Designing a nanobody against an anti-sigma factor antagonist

The target, an anti-sigma factor antagonist: MPRDATGTGDTGRDPGPRLTAGVRWRGGTAVVTVTGELDRDTEVLLHTVLTGVLERRPERVVVDCARLTFCDSTGLNLLLATRLEATGAGSRLELAALRPPVDRVFDVTGVVKLFTVHAELPAELAEGESP

The starting nanobody: ELQLVESGGGLVQAGGSLTVSCAASGFTFSTNITGWSRQAPGKERELVAAITIGGTTNYADTVKGRFTISRDNAKNTLYLQMNSLKPEDTAMYYCAKFETQDEQVILYWGQGTQVTVSG

This is the structural model for those sequences.
């Protein structure tokens, strides 16, 4: 019988990772909420979540960056690679709510020009809606 | 009942190869995002390889080109083939299943299998 982890980071569930992701759907749009730090050590989780979302062929994927606190070149490359994967799947990858200092990384590198970037998550996609 | 049972770990010399496997009950690999995490002494657990429901594979840069994740849907088994092993690959290796709870993605792990790379 497998055991769920309870209050530790050893086995089962663990709240300790420096990056977490949430996924919710609003019609043909997937909203992926990223919390924490996006770097070499955390990118596989986010990339796999995004790839899994794209397999469902959404019209678009919006990455909500309001809680993204760090993003380095590995994180930028992941988002760029995912943008290309989305296009190949007939979808669009968009970003929302980039905050300092992460927004400066996107600006300085010129990467922001490659994305549709919303200043805030569009209201129709906001959290708190419950059926 | 849901179970993840890793096996195939052991001691291997640097430059060598090893394959670990994970048998699952209570769910199927073909309908779940799954992967392999590892935890070295004193380090945080890291997801090093993952495979989506559709079969797309993703790897951490530290193992890319050396590790291969695969699954056998008929046997309901997940594999991690590890080549060109290095001492820094020494870790407990855990089979992982992605789960969504309250719209949050979390990982479930088995008990792990130890891989030790000497030299």
């Amino acid at each position: 019988m497998p055991r769920d982890a309870t209050g530790t980071g050893d086995t089962g569930r663990d709240p300790g990772p420096r990056l977490t992701a949430g996924v919710r759907w609003r019609g043909g749009t997937a909203v992926v909420t990223v919390t924490g730090e996006l770097d070499r050590d955390t990118e596989v989780l986010l990339h796999t979540v995004l790839t899994g979302v794209l397999e469902r062929r959404p019209e678009r994927v919006v990455v909500d960056c309001a809680r993204l606190t760090f993003c380095d070149s590995t994180g930028l490359n992941l988002l760029l690679a995912t943008r290309l994967e989305a296009t190949g799947a007939g979808s669009r990858l968009e970003l929302a709510a980039l905050r300092p200092p992460v927004d400066r990384v996107f600006d300085v590198t010129g990467v922001v020009k490659l994305f549709t970037v919303h200043a805030e998550l569009p209201a129709e996609l906001a959290e708190g809606e419950s059926p | 009942e849901l179970q993840l049972v890793e096996s195939g770990g052991g001691l291997v010399q640097a430059g060598g190869s090893l394959t670990v496997s994970c048998a699952a009950s209570g769910f199927t690999f073909s309908t779940n995002i799954t992967g392999w995490s590892r935890q070295a002494p004193g380090k945080e657990r890291e997801l090093v390889a993952a495979i989506t429901i559709g079969g797309t594979t993703n790897y951490a840069d530290t193992v890319k080109g050396r590790f291969t994740i695969s699954r056998d849907n008929a046997k309901n088994t997940l594999y991690l083939q590890m080549n060109s092993l290095k001492p820094e690959d020494t870790a407990m290796y855990y089979c992982a299943k992605f789960e969504t709870q309250d719209e949050q993605v979390i990982l479930y792990w088995g008990q792990g299998t130890q891989v030790t790379v000497s030299g």

Residues are numbered sequentially along each chain, not by an antibody scheme. All structures and binding outcomes here were computed, not measured.

The site on the target combined a helical face running from E43 to E55, a strand including A21 to R24, and a stretch around R13. In the starting model, the nanobody's CDR2 and framework L47 lay against the helix. CDR3 touched the helix through F98 and paired with the strand through the backbones of E103 and V105, while framework W109 rested on target G12, R13 and D14.

The first variant, A50H in CDR2, was flagged for a large predicted loss of affinity. Alanine had sat against target T48, and with histidine there was no reliable model of the complex. The ring probably needed more room than the helix allowed, and the edit was dropped.

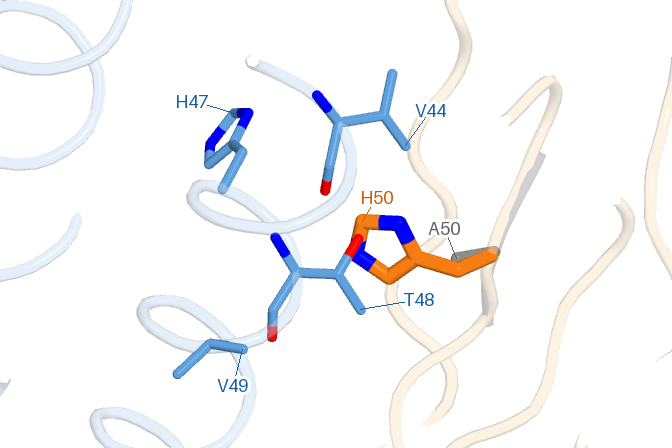
A50H laid onto the earlier pose, with the old side chain gray, the new one orange, and target V44, H47, T48 and V49 blue. Throughout, dashed lines are the polar contacts of just the one model drawn; a bond that most other predictions lack is treated as absent in the text.

I106T in CDR3 improved predicted engagement of the target. Isoleucine had leaned on target R13, whereas the smaller, polar threonine made no lasting contact, so the contacts did not explain the gain. This became the best design so far.

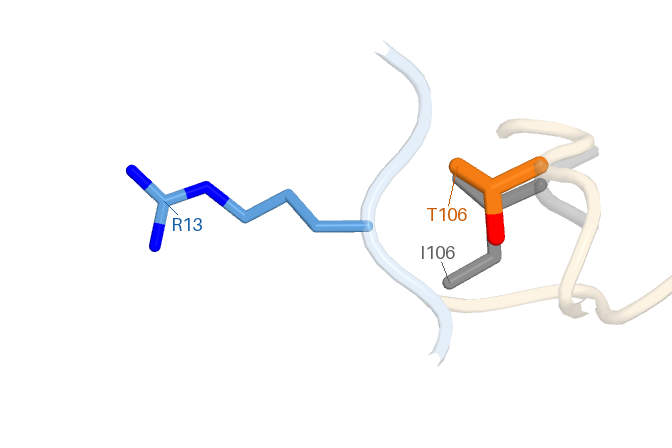
I106T beside target R13.

With G54L added in CDR2, the target was expected to be held more tightly. The backbone hydrogen bond to target E55 remained, and leucine now also lay against that residue. Contact with the glutamate's nonpolar stem may have helped in this setting. The edit was carried forward.

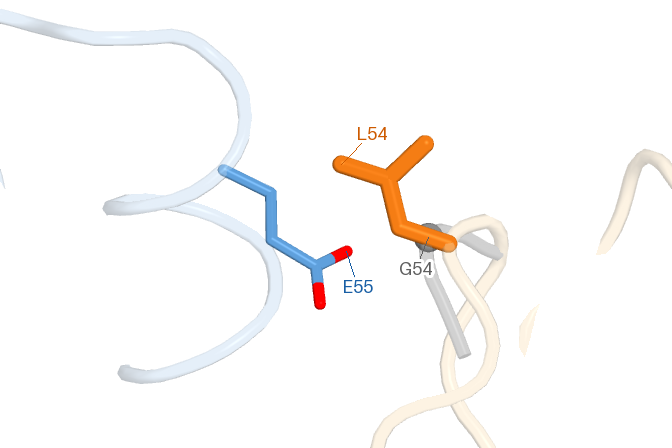
G54L beside target E55.

For L107Y with Y108D in CDR3, the result was a large loss of computed binding. L107 had touched target L45 and made a backbone hydrogen bond with target D14, but tyrosine lay on target P17 instead. Aspartate gave up the contact of Y108 with target R13. The nanobody shifted, gaining some helix contacts but losing the bond from L54 to target E55. Neither edit could be blamed alone, and both were discarded.

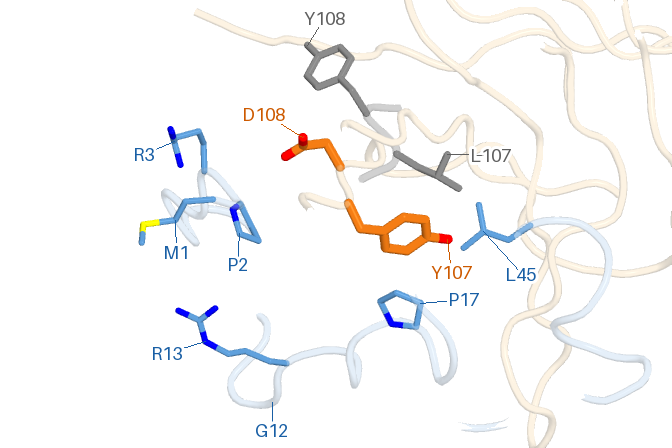
L107Y and Y108D with target residues including G12, R13, P17 and L45.

Q104R in CDR3 brought no clear change in predicted binding and was not kept. Glutamine had only grazed target T20, A21 and G22, and arginine likewise grazed the last two, finding no partner for its charge.

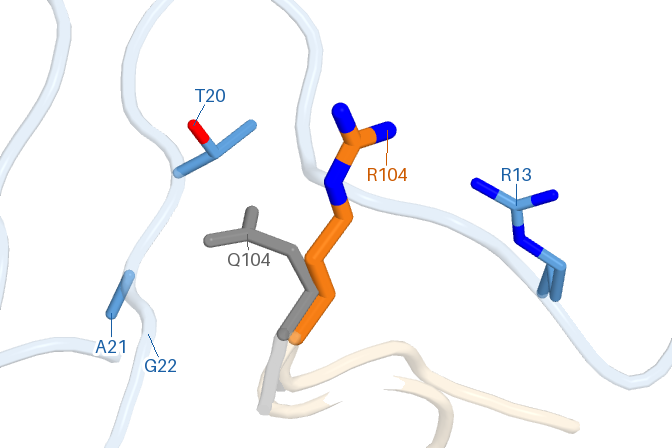
Q104R with target R13, T20, A21 and G22.

Predicted affinity for the D102S variant stayed about the same. Neither side chain at this CDR3 position had a persistent contact with the target, so removing the charge apparently mattered little. Aspartate stayed.

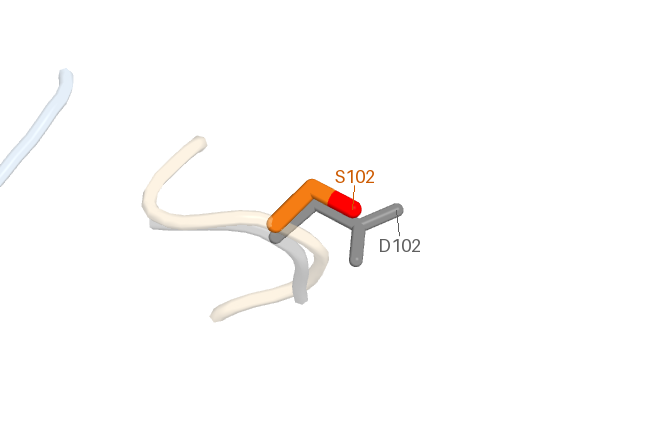
D102S, with no target residue near enough to draw.

V105I in CDR3 registered as roughly neutral for predicted affinity. Both residues paired with the backbone of target A21 and lay against target A21 and V49. The extra carbon fitted but reached nothing new, and valine was retained.

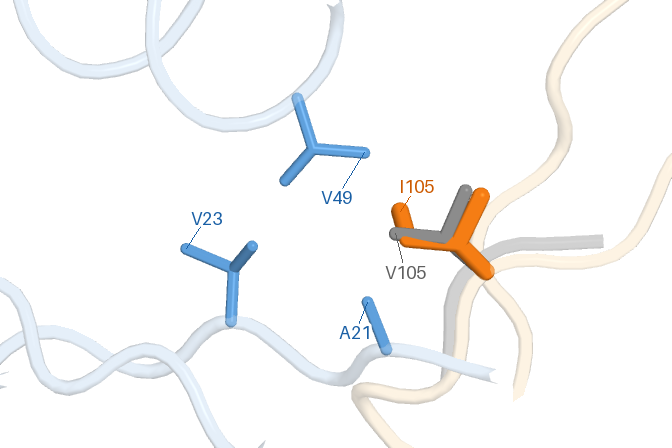
V105I with target A21, V23 and V49.

A50S and N58H, made together in CDR2, improved modelled engagement over the best design so far. Serine kept alanine's contact with target T48 and added a hydrogen bond to it, as a small hydroxyl side chain can in a tight space. N58 had touched target H47 and hydrogen-bonded to target T48. Histidine spread across target H47, T48 and T51 and bonded to T51 instead. Nanobody Q104 also gained a hydrogen bond to the backbone of target A21. The pair plausibly suited the helix's threonines, though the credit could not be divided. Both edits were carried forward.

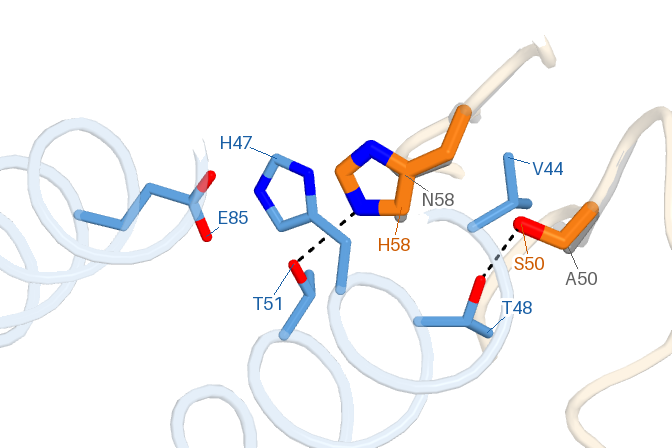
A50S and N58H with target V44, H47, T48, T51 and E85.

With F98Y in CDR3, the target was expected to be held far more weakly. Phenylalanine had rested on target T48 and V49, while tyrosine met target L45 in a shifted pose. The hydrogen bonds from E103, Q104 and V105 to the target strand were lost. The added hydroxyl probably could not be accommodated against the helix, and phenylalanine stayed.

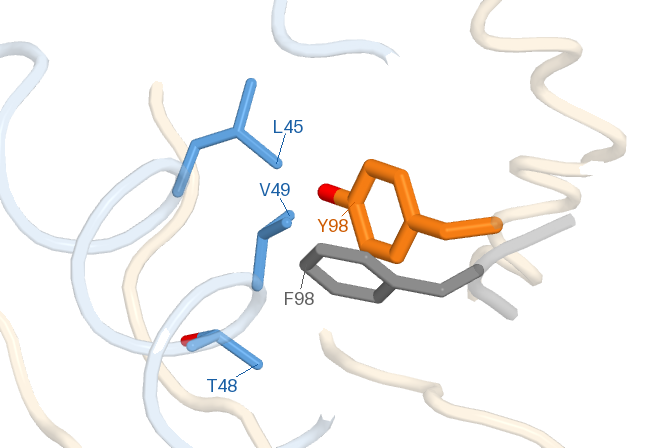
F98Y with target L45, T48 and V49.

For I53R in CDR2 with Y108L in CDR3, computed binding was on a par with the best design so far. Arginine, like isoleucine, only brushed target E55, forming no salt bridge. Leucine lost the tyrosine's contacts with target T11 and R13, which suggested that they were dispensable. Neither edit was kept.

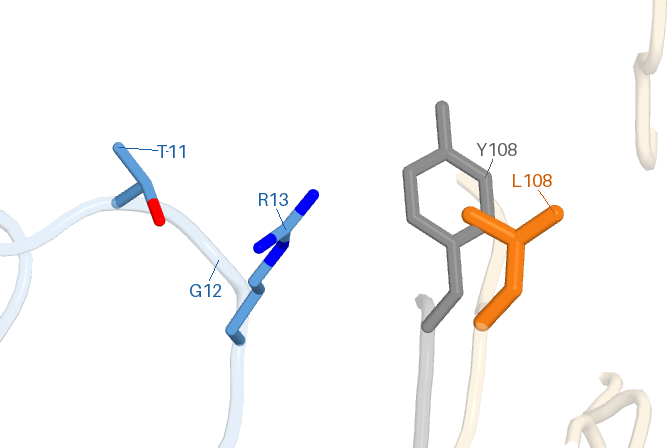
Y108L with target T11, G12 and R13.

S50K with I53V, both in CDR2, brought a large decrease in predicted binding, and the pair was dropped. Serine had fitted against target T48 and bonded to it, while I53 had hardly reached target E55. The variant could not be placed on the target with confidence. Crowding by the long lysine seemed the likelier cause, given the earlier result with histidine.

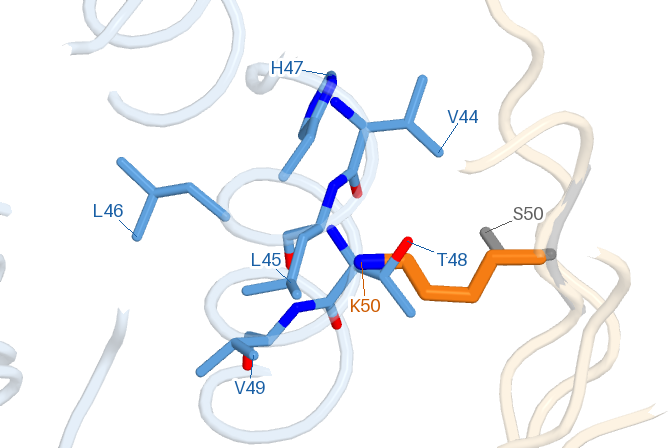
S50K laid onto the earlier pose, with target V44 through V49.

Predicted affinity for the L54K variant held about level. Lysine preserved leucine's contacts with target E55 and added a hydrogen bond to that residue's backbone. The cost of ordering a flexible side chain may have offset the new bond. Leucine remained.

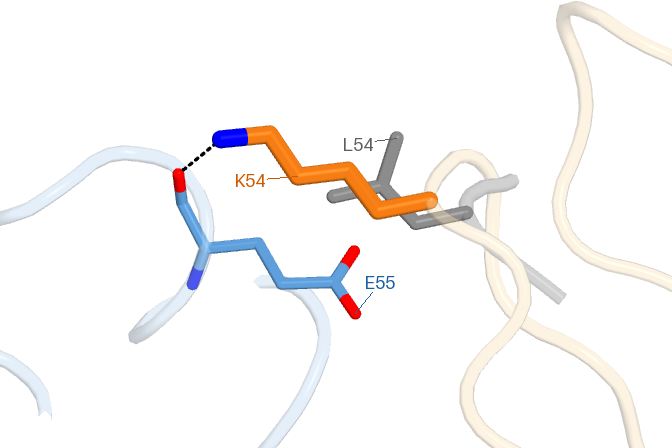
L54K beside target E55.

Q101Y in CDR3 was marked as making little difference to predicted affinity. Glutamine had bonded to target R13 in the starting model but had no stable contact by this stage. Tyrosine found none either and was not adopted.

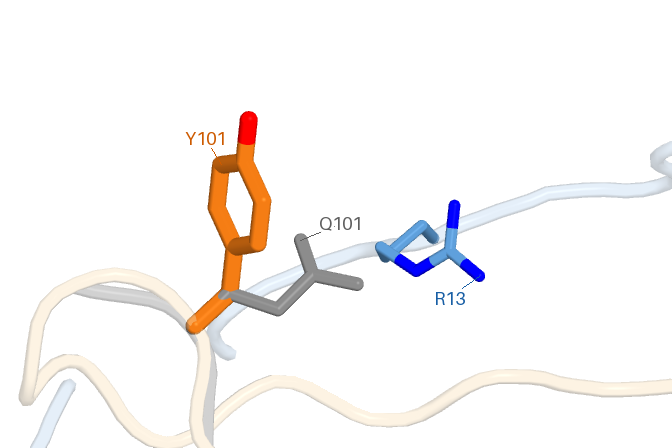
Q101Y near target R13.

E103Q in CDR3 left modelled engagement comparable to the best design so far. Both residues paired with the backbone of target V23 and lay against target R24, so the negative charge seemed unnecessary even beside an arginine. Elsewhere, W109 gained contact with target T11 and Q104 lost its bond to target A21. Glutamate was retained.

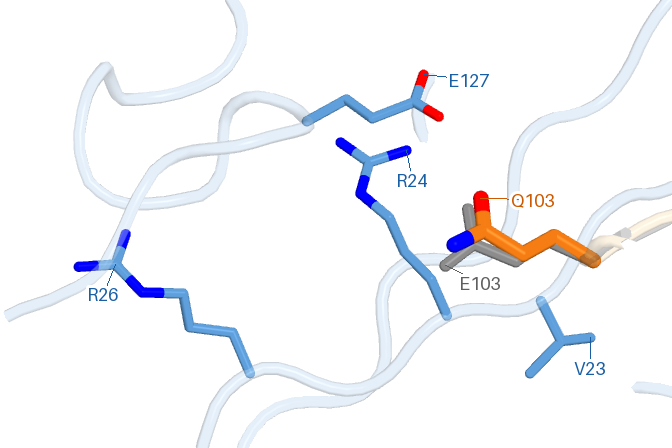
E103Q with target V23, R24, R26 and E127.

With the reversion L54G, the target was expected to be held about as tightly. The backbone bond to target E55 survived, although leucine's packing on it disappeared, as did the packing from T52 and the hydrogen bond from T56. Leucine stayed, but its earlier advantage apparently depended on the rest of the design.

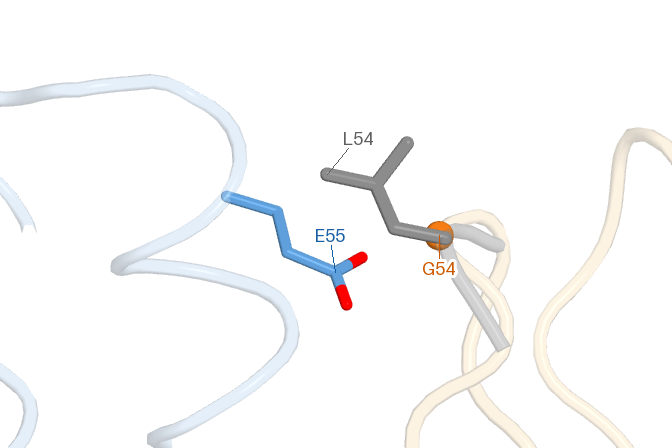
L54G beside target E55.

For I53V alone, the result was parity in computed binding, and isoleucine was kept. Both side chains merely skimmed target E55. This pointed to S50K as the damaging member of the earlier pair.

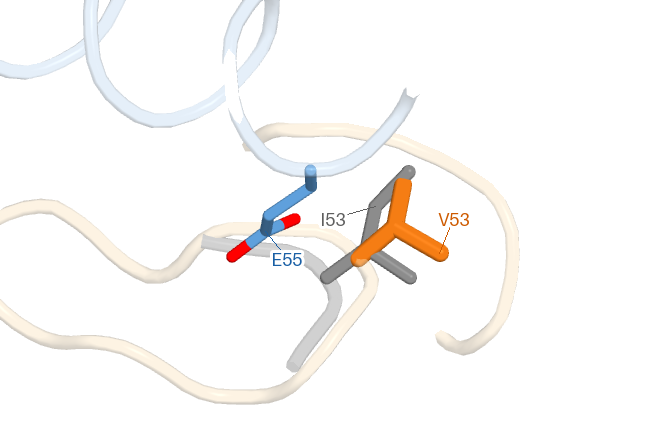
I53V beside target E55.

S50D with F98Y produced a steep decrease in predicted binding and was rejected. Both original residues had contacted target T48, and the variant had no trustworthy bound pose. Since F98Y had been very damaging alone, the effect of aspartate could not be judged.

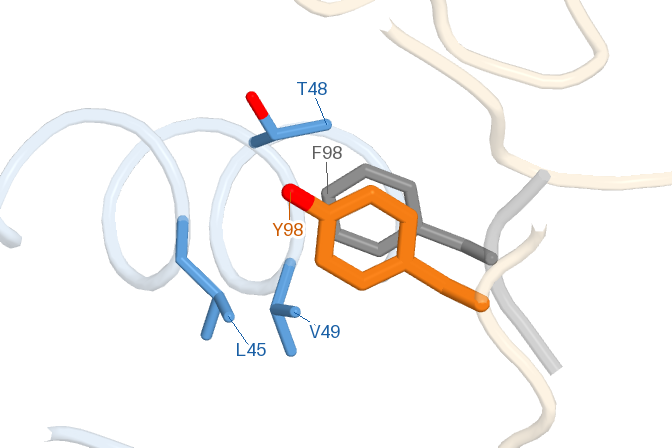
F98Y with target L45, T48 and V49.

Predicted affinity for the reversion T106I stayed about the same. Threonine had scarcely reached target R13, whereas isoleucine lay against target R13 and P15. More contact again brought no benefit, though threonine's earlier advantage did not reappear. Threonine was kept.

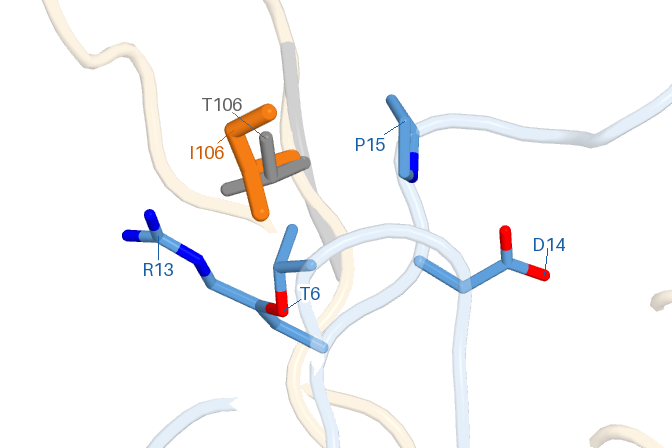
T106I with target T6, R13, D14 and P15.

The best design overall carried A50S, G54L, N58H and I106T. It was predicted to bind far better than the starting nanobody, and its interface was modelled with confidence.

Its sequence: ELQLVESGGGLVQAGGSLTVSCAASGFTFSTNITGWSRQAPGKERELVASITILGTTHYADTVKGRFTISRDNAKNTLYLQMNSLKPEDTAMYYCAKFETQDEQVTLYWGQGTQVTVSG

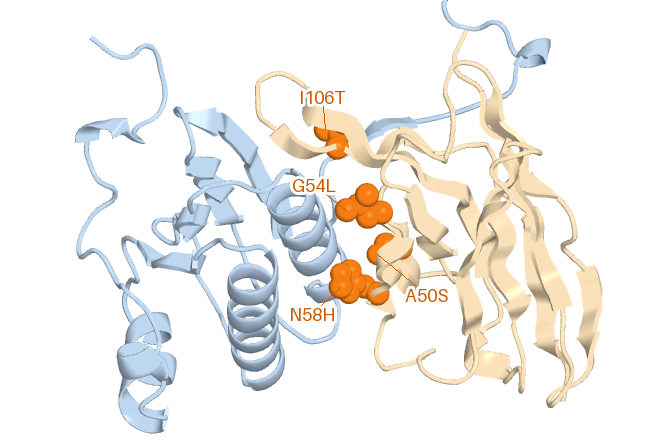
The final complex, with the target pale blue, the nanobody pale orange, and side chains that differ from the start as orange spheres.

Against the target helix, the predictions favored a close fit: a small residue at nanobody position 50, ideally serine together with histidine at 58, and phenylalanine at 98. Nonpolar L47, V105 and L107 covered target V44, L45 and V49, with isoleucine serving equally at 105, while T52, T56 and the backbone at 54 hydrogen-bonded to target E55. Beyond the helix, backbone pairing joined nanobody 103 and 105 to target V23 and A21, and nanobody 107 and 109 to target D14 and G12. Nanobody E44 and E99 formed salt bridges with target R18 and R13, though neither was tested by an edit.

Nanobody positions 53 and 101 to 104 tolerated the replacements tried, as did 54 and 106 in the final design. The predictions favored avoiding bulky residues at 50, tyrosine at 98, and the combination of L107Y with Y108D.